# Notebook: a minibinder for a *Streptomyces* helicase-associated domain

The target was a helicase associated domain-containing protein from *Streptomyces*.

Target sequence: MRRSQDELWERNMAAARQFHAREGHLRVGRQHREDVDGELLGLGSFISNARRRADKLSTERRDALTTLGMRW

Starting binder, the first template: MSKFEEKAKRILELYPGGRLKPLEELSDKEFKLVVDLFNDYWDSKEEPSDLIAMLFKDIFASATDEELEYFAMSAPEEIAEQADEYLEARRRRQ

Every structure and every outcome below was computed by a structure prediction model, and none has been checked at the bench.

## Helix 4 and the start of helix 5

Step 1 combined three mutations in the binder: F38L, K57G and M73E. F38 (helix 2) and K57 (helix 3) had no steady contact with the target. M73, on helix 4, lay against the target's F46, N49, A50 and R53, and its backbone hydrogen-bonded to N49.

Binding after F38L, K57G and M73E was predicted to be weaker, so the template stayed as it was. The model gave no reliable placement for the variant, so its new contacts could not be read. A likely factor is that a charged glutamate suits the greasy surface of F46 and A50 poorly, though the three mutations were not separated.

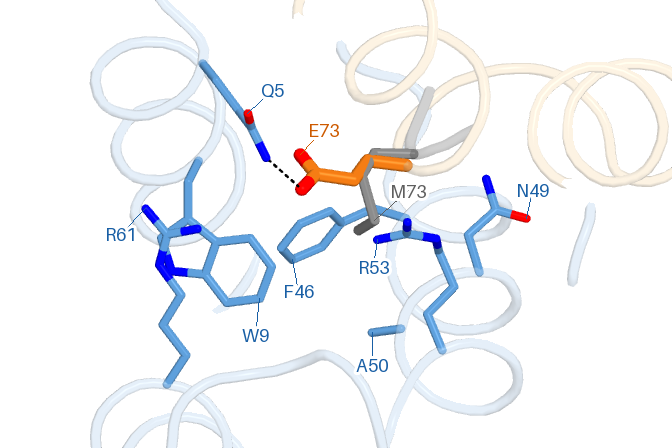
M73E in close-up, with the old side chain in gray, the new one in orange and target residues including F46, N49, A50 and R53 in blue. Only one of the repeated predictions is pictured each time, with dashes for its possible hydrogen bonds; the description keeps to bonds found in a majority of the models.

Step 2 paired E77L with A80D, both on helix 5. E77 formed a salt bridge with the target's R30 and a hydrogen bond to S48. A80 made only slight contact with N49 and R52.

My guess, from the prediction, is that E77L and A80D together weaken binding. The template was kept. Again the variant had no trustworthy pose. Leucine has no charge to offer R30, which may have mattered, but the share due to A80D is unknown.

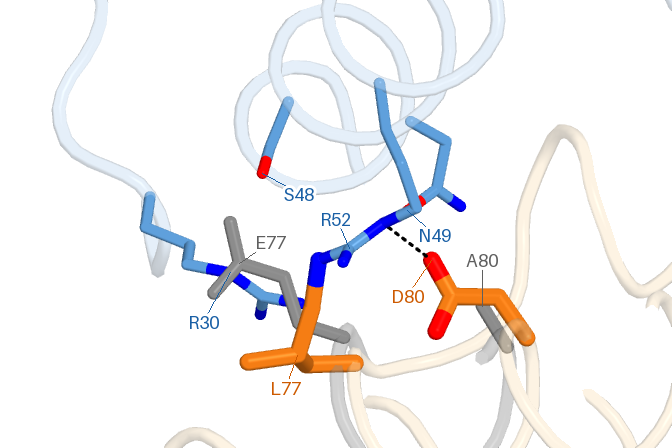
E77L and A80D in close-up, with target residues R30, S48, N49 and R52.

Step 3 was a single mutation, S74N, near the end of helix 4. S74 had only grazed the target's L8, N12 and N49.

What happened to predicted binding with S74N was that it went up, and N74 entered the template. The asparagine packed against L8 and hydrogen-bonded to N12. Its larger, polar side chain probably reached a neighbor that serine was too short to engage.

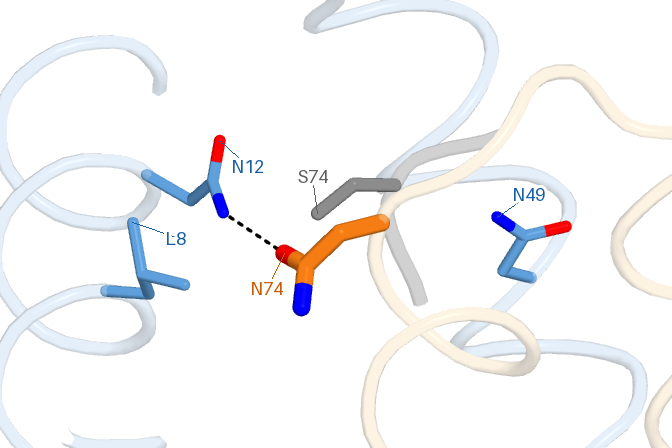
S74N in close-up, with target residues L8, N12 and N49.

## Helix 2 beside R33, and helix 4 beside the target's first helix

Step 4 made three mutations: N39W and Y41F on helix 2, and Y70Q on helix 4. N39 packed on the target's R33, Y41 touched nothing steadily, and Y70 packed on L8.

Quick pass on N39W, Y41F and Y70Q: the set seemed to help binding a great deal in the prediction, and all three joined the template. W39 covered G42 as well as R33, F41 still had no steady contact, and Q70 now packed on Q5. The broad aromatic surface of tryptophan may explain part of the gain, but this step alone could not divide the credit.

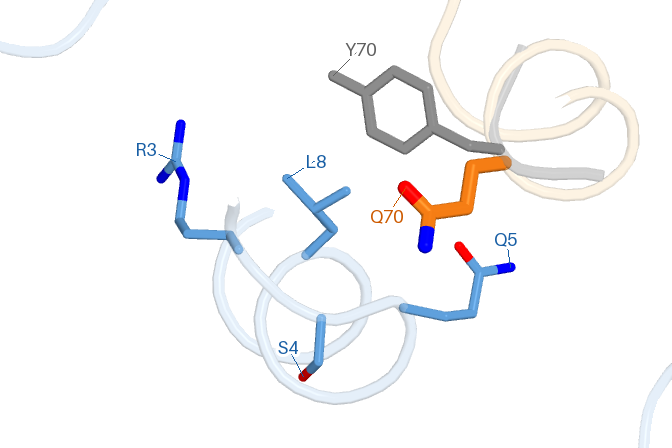
Y70Q in close-up, with target residues R3, S4, Q5 and L8.

Step 5 brought K29E on helix 2 and A80G on helix 5. K29 had no steady contact, and A80 still only brushed N49 and R52.

Binding after K29E and A80G was predicted to be stronger, so both were carried forward. E29 still touched nothing steadily, while the backbone at G80 gained a hydrogen bond to R52. Glycine's lack of a side chain may have allowed the closer approach, though K29E could also have contributed.

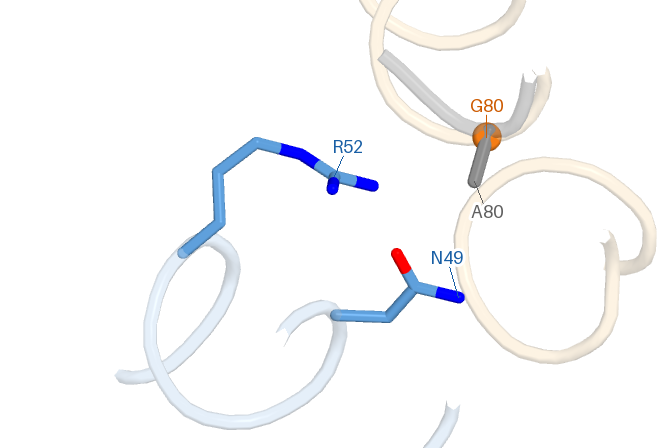
A80G in close-up, with target residues N49 and R52.

## The helix 4 face

Step 6 tried S27E, E66K and A72H. In the template, S27 (in a loop) sat at the edge of contact with the target's R2, and E66 did the same with Q5. A72 was more engaged: its backbone hydrogen-bonded to R52, and its side chain packed on R53.

My guess is that S27E, E66K and A72H together weaken binding badly, as predicted. The template did not change. The model could not place this variant with confidence. Histidine is much bulkier than alanine and may have crowded the close contact at 72, but the other two mutations may share the blame.

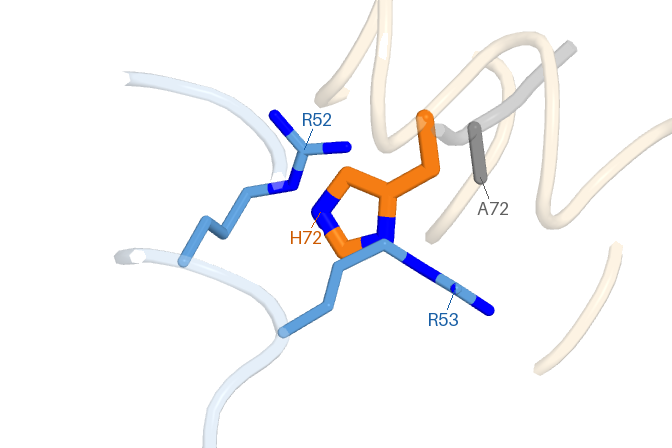
A72H in close-up, the variant laid onto the earlier design's pose, with target residues R52 and R53.

Step 7 changed Q70K, N74G and P76I. Q70 packed on Q5 and L8. N74 hydrogen-bonded to Q5 and N12 and packed on L8. P76, in the loop before helix 5, had a marginal contact with S45.

What happened to predicted binding with Q70K, N74G and P76I was that it went down sharply, and the template was retained. No dependable pose came out. Glycine has no side chain to replace the asparagine's contacts, a plausible contributor among three.

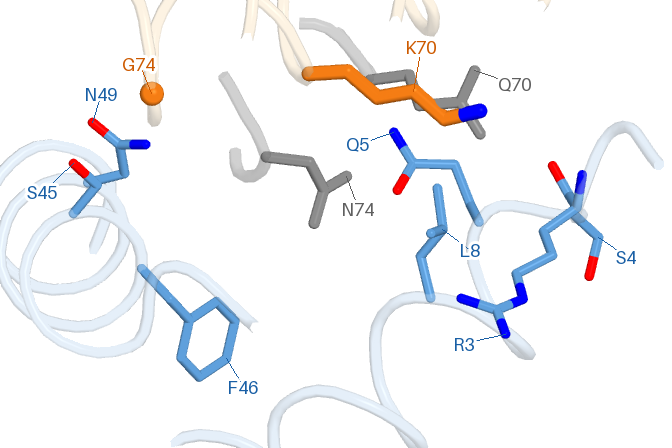
Q70K and N74G in close-up, the variant laid onto the earlier design's pose, with target residues including Q5, L8 and N49.

Step 8 took in E67P and M73S on helix 4 and D84E on helix 5. E67 formed a salt bridge with the target's R2. M73 held its place against F46, N49, A50 and R53, with its backbone bonded to N49. D84 formed salt bridges with R52 and R53.

Quick pass on E67P, M73S and D84E: the set seemed to hurt binding severely in the prediction, and the template stood. The pose was too uncertain to interpret. Serine offers far less greasy surface than methionine, which may be part of it. D84E kept its negative charge, so loss of charge cannot be the explanation at that position.

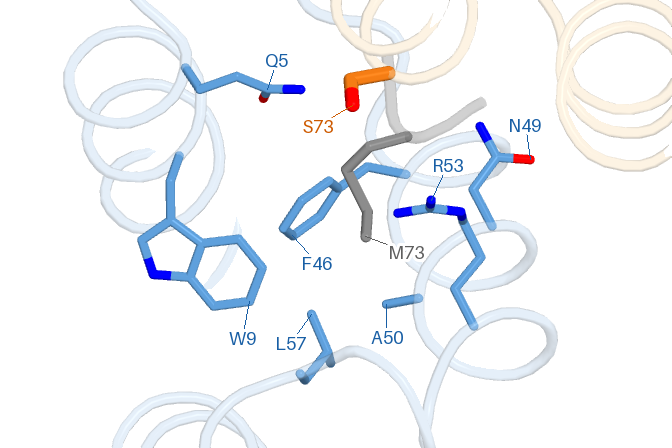
M73S in close-up, the variant laid onto the earlier design's pose, with target residues including F46, N49, A50, R53 and L57.

## Helix 2 and the target's N-terminus

Step 9 was W39H alone. W39 packed on the target's R33 and G42.

Binding after W39H was predicted to be much weaker, and W39 stayed in the template. H39 still packed on R33 but no longer on G42. Elsewhere, D40 gained a salt bridge with R33, while L26 lost its backbone hydrogen bond to R2 and N74 lost its packing on L8. Histidine's smaller ring probably covered less of the target. As a single mutation, this placed the predicted loss on position 39.

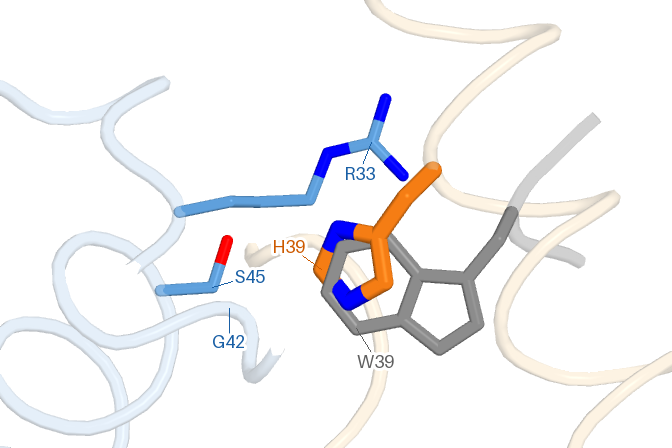
W39H in close-up, with target residues R33, G42 and S45.

Step 10 joined S27I and D28S, where the binder's loop runs into helix 2. S27 lightly met R2. The side chain of D28 hydrogen-bonded to the backbone of the target's M1 and also packed on that residue.

My guess is that S27I with D28S weakens binding greatly, in line with the prediction, and the template remained. Neither new residue had a steady contact, and the links from L26 and E67 to R2 were gone as well. Losing an acid beside this positively charged end of the target may have hurt, though the pair was not split.

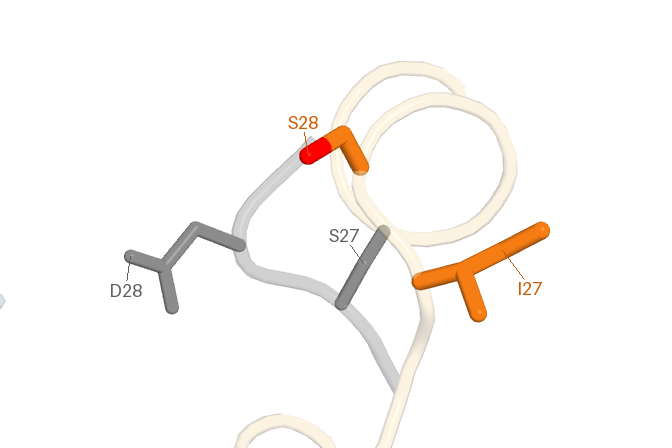
D28S and S27I in close-up, the old binder laid onto the new pose, with no target residue close enough to be drawn.

## Around R52 and R53

Step 11 set A72L beside D84N. A72 had its backbone hydrogen bond to R52 and its packing on R53, and D84 had its salt bridges with both arginines.

What happened to predicted binding with A72L and D84N was that it dropped steeply, leaving the template unchanged. The variant's position was not predicted reliably. Asparagine is neutral and cannot form those salt bridges, a likely part of the loss, but A72L came with it.

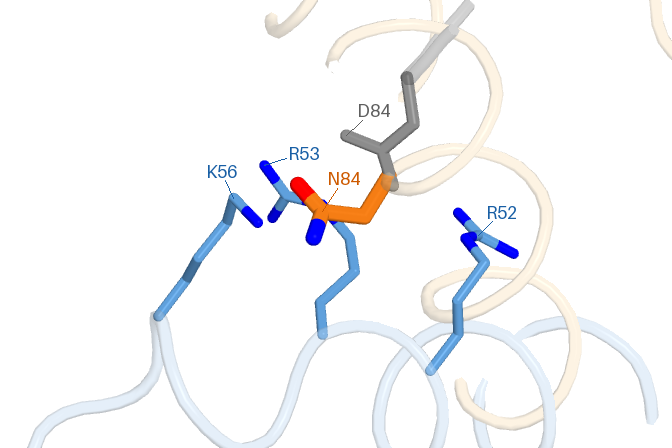
D84N in close-up, the variant laid onto the earlier design's pose, with target residues R52, R53 and K56.

Step 12 comprised F31L, M73E and E81L. F31, on helix 2, packed on the target's R2. M73 held its usual site by F46 and N49, and E81, on helix 5, packed on R52.

Quick pass on F31L, M73E and E81L: the trio seemed to hurt binding badly in the prediction. The template was kept, and the new contacts stayed unknown for want of a credible pose. E81L removed a negative charge next to an arginine, one possible cause among three.

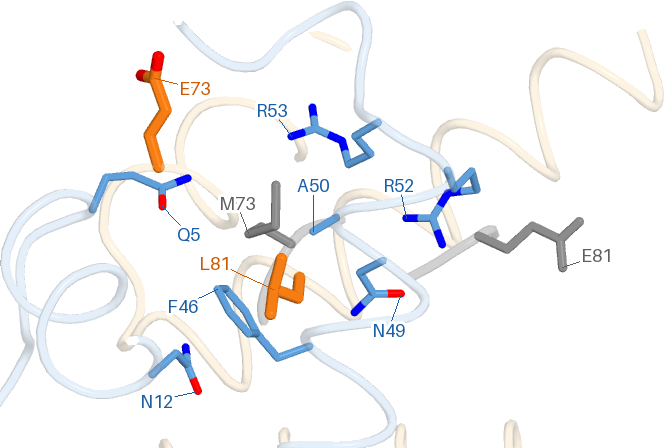
M73E and E81L in close-up, the variant laid onto the earlier design's pose, with target residues including F46, N49, A50, R52 and R53.

Step 13 introduced L26F, E77P and D84P. L26 hydrogen-bonded to R2 through its backbone. E77 packed on R30, S45 and S48, with a backbone hydrogen bond to S45 and another hydrogen bond to S48. D84 bridged to R52 and R53.

Binding after L26F, E77P and D84P was predicted to be far weaker, and the template held. The model was again unsure where the binder sat. Neither proline carries a charge to offer the nearby arginines, which may have counted against the set.

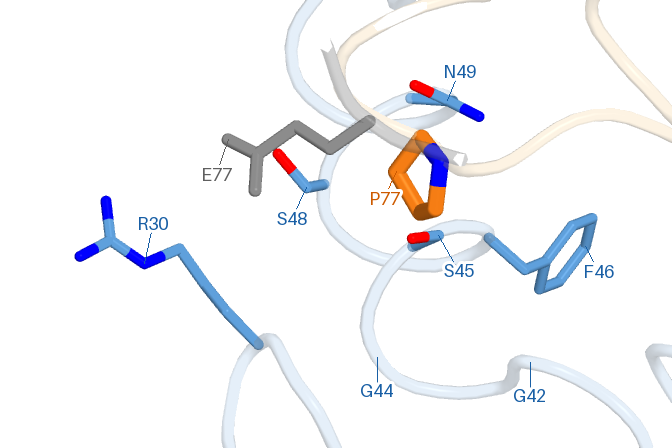
E77P in close-up, the variant laid onto the earlier design's pose, with target residues including R30, S45 and S48.

## Helix 2 away from the contact

Step 14 was D36E alone. D36 had no steady contact with the target.

My guess is that D36E weakens binding, as the model predicted, so D36 stayed in the template. E36 made no steady contact either. The charge was the same and the contacts do not explain the loss.

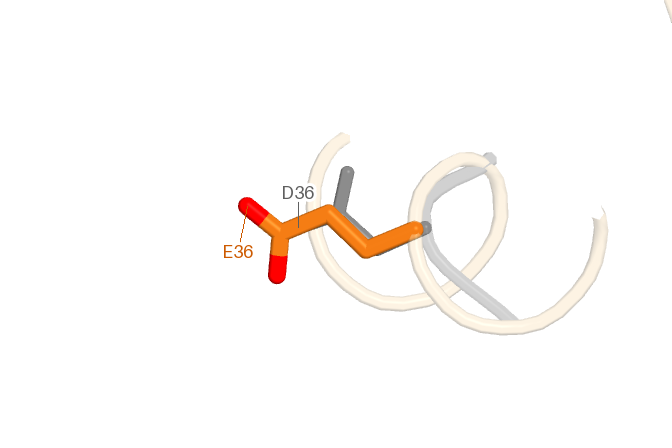
D36E in close-up, with no target residue close enough to be drawn.

## Helices 4 and 5 together

Step 15 altered A72S, E81L and D84I. A72 met R52 and R53, E81 packed on R52, and D84 formed salt bridges with both arginines.

What happened to predicted binding with A72S, E81L and D84I was that it fell heavily, and the template was not replaced. No pose could be trusted. Two acids beside R52 and R53 had become greasy residues, a probable contributor, with the effect of A72S left open.

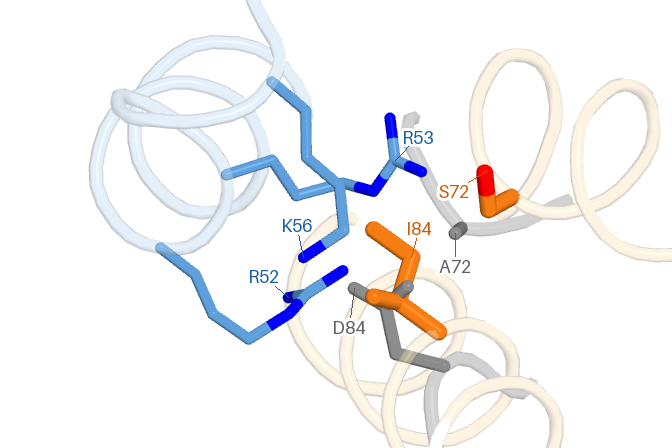
A72S and D84I in close-up, the variant laid onto the earlier design's pose, with target residues R52, R53 and K56.

Step 16 combined F31A and M73F. F31 packed on R2, and M73 on F46, N49, A50 and R53.

Quick pass on F31A and M73F: the pair seemed to hurt binding strongly in the prediction, so the template survived. This time the contacts were readable. A31 hardly reached R2, while F73 kept its backbone bond to N49 and packed on A50, R53 and L57, but not on F46. Alanine is probably too small to replace the ring at 31, though the pair leaves each share unsettled.

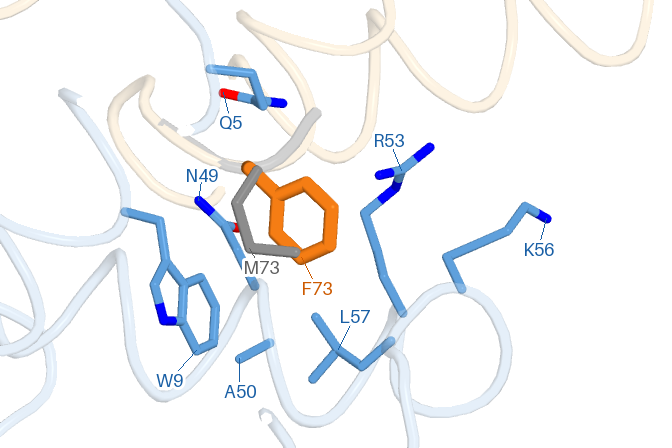
M73F in close-up, with target residues including N49, A50, R53 and L57.

Step 17 grouped A75K, E77V and E81K. A75 gave N49 a backbone hydrogen bond, E77 contacted R30, S45 and S48, and E81 packed on R52.

Binding after A75K, E77V and E81K was predicted to be much weaker, and the template persisted. The variant could not be placed securely. Lysine at 81 would put like charge near R52, a reasonable suspect but not an isolated one.

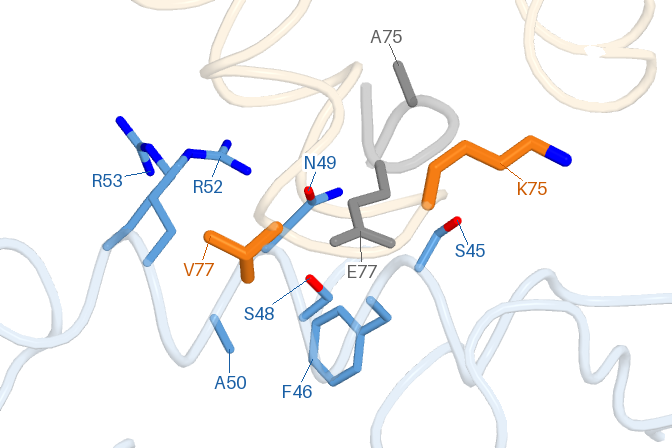
E77V and A75K in close-up, the variant laid onto the earlier design's pose, with target residues including S45, S48, N49 and R52.

Step 18 assembled L12E on helix 1 with G80A and E85R on helix 5. L12 and E85 had no steady contact, and the backbone of G80 hydrogen-bonded to R52.

My guess is that L12E, G80A and E85R together strengthen binding, as predicted, and all three entered the template. E12 and R85 still touched nothing steadily, and A80 went back to a faint contact with N49 and R52. W39 gained packing on S45, but E67 lost its salt bridge with R2. This mixed exchange does not clearly explain the gain.

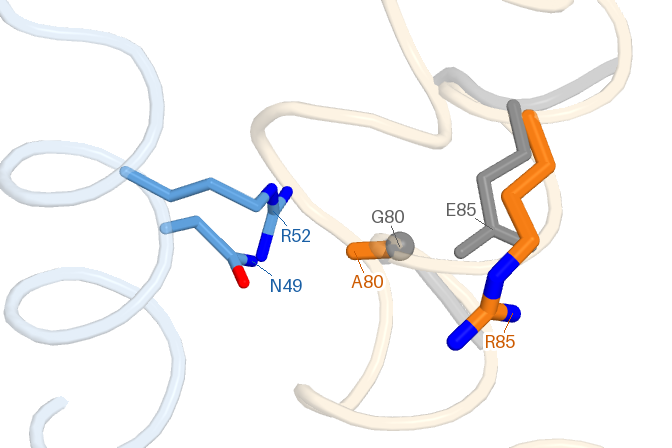
G80A and E85R in close-up, with target residues N49 and R52.

## The finished interface

The design from step 18 was the overall best, with predicted binding far stronger than the starting design's.

Final binder: MSKFEEKAKRIEELYPGGRLKPLEELSDEEFKLVVDLFWDFWDSKEEPSDLIAMLFKDIFASATDEELEQFAMNAPEEIAEQADRYLEARRRRQ

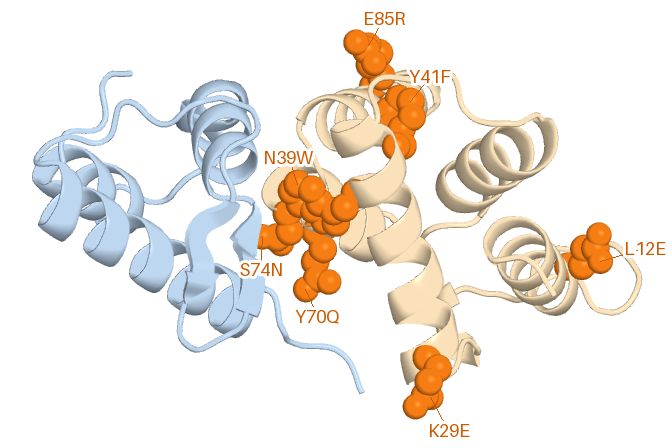
The whole final complex, with the target in pale blue, the binder in pale orange and the side chains that differ from the start as orange spheres.

## What this target wants from a binder

The predictions favor an acidic binder face against the target's arginines. E77 faces R30, D43 faces R33, and E69 and D84 face R52 and R53. Every set that changed E77, E81 or D84 was predicted worse, including one that kept the charge with D84E, so charge may not be enough. D43 and E69 were never varied.

Position 39 has the clearest support: a large aromatic tryptophan over R33 and G42, since histidine alone cost much of the predicted binding. Asparagine at 74, beside Q5, L8 and N12, is also backed by a single mutation. Methionine at 73 looks best kept, as glutamate, serine and phenylalanine all appeared in losing sets, and alanine at 72 likewise outlasted histidine, leucine and serine. Near the target's N-terminus, F31 and D28 are worth keeping, with less certainty because their replacements were never tested alone.

Position 80 accepted both glycine and alanine in improving sets, while aspartate appeared only in a losing one. The things to avoid are lysine facing the arginines, greasy or neutral replacements for the acids, and the assumption that a residue without contacts is free to change: D36E alone was predicted to weaken binding.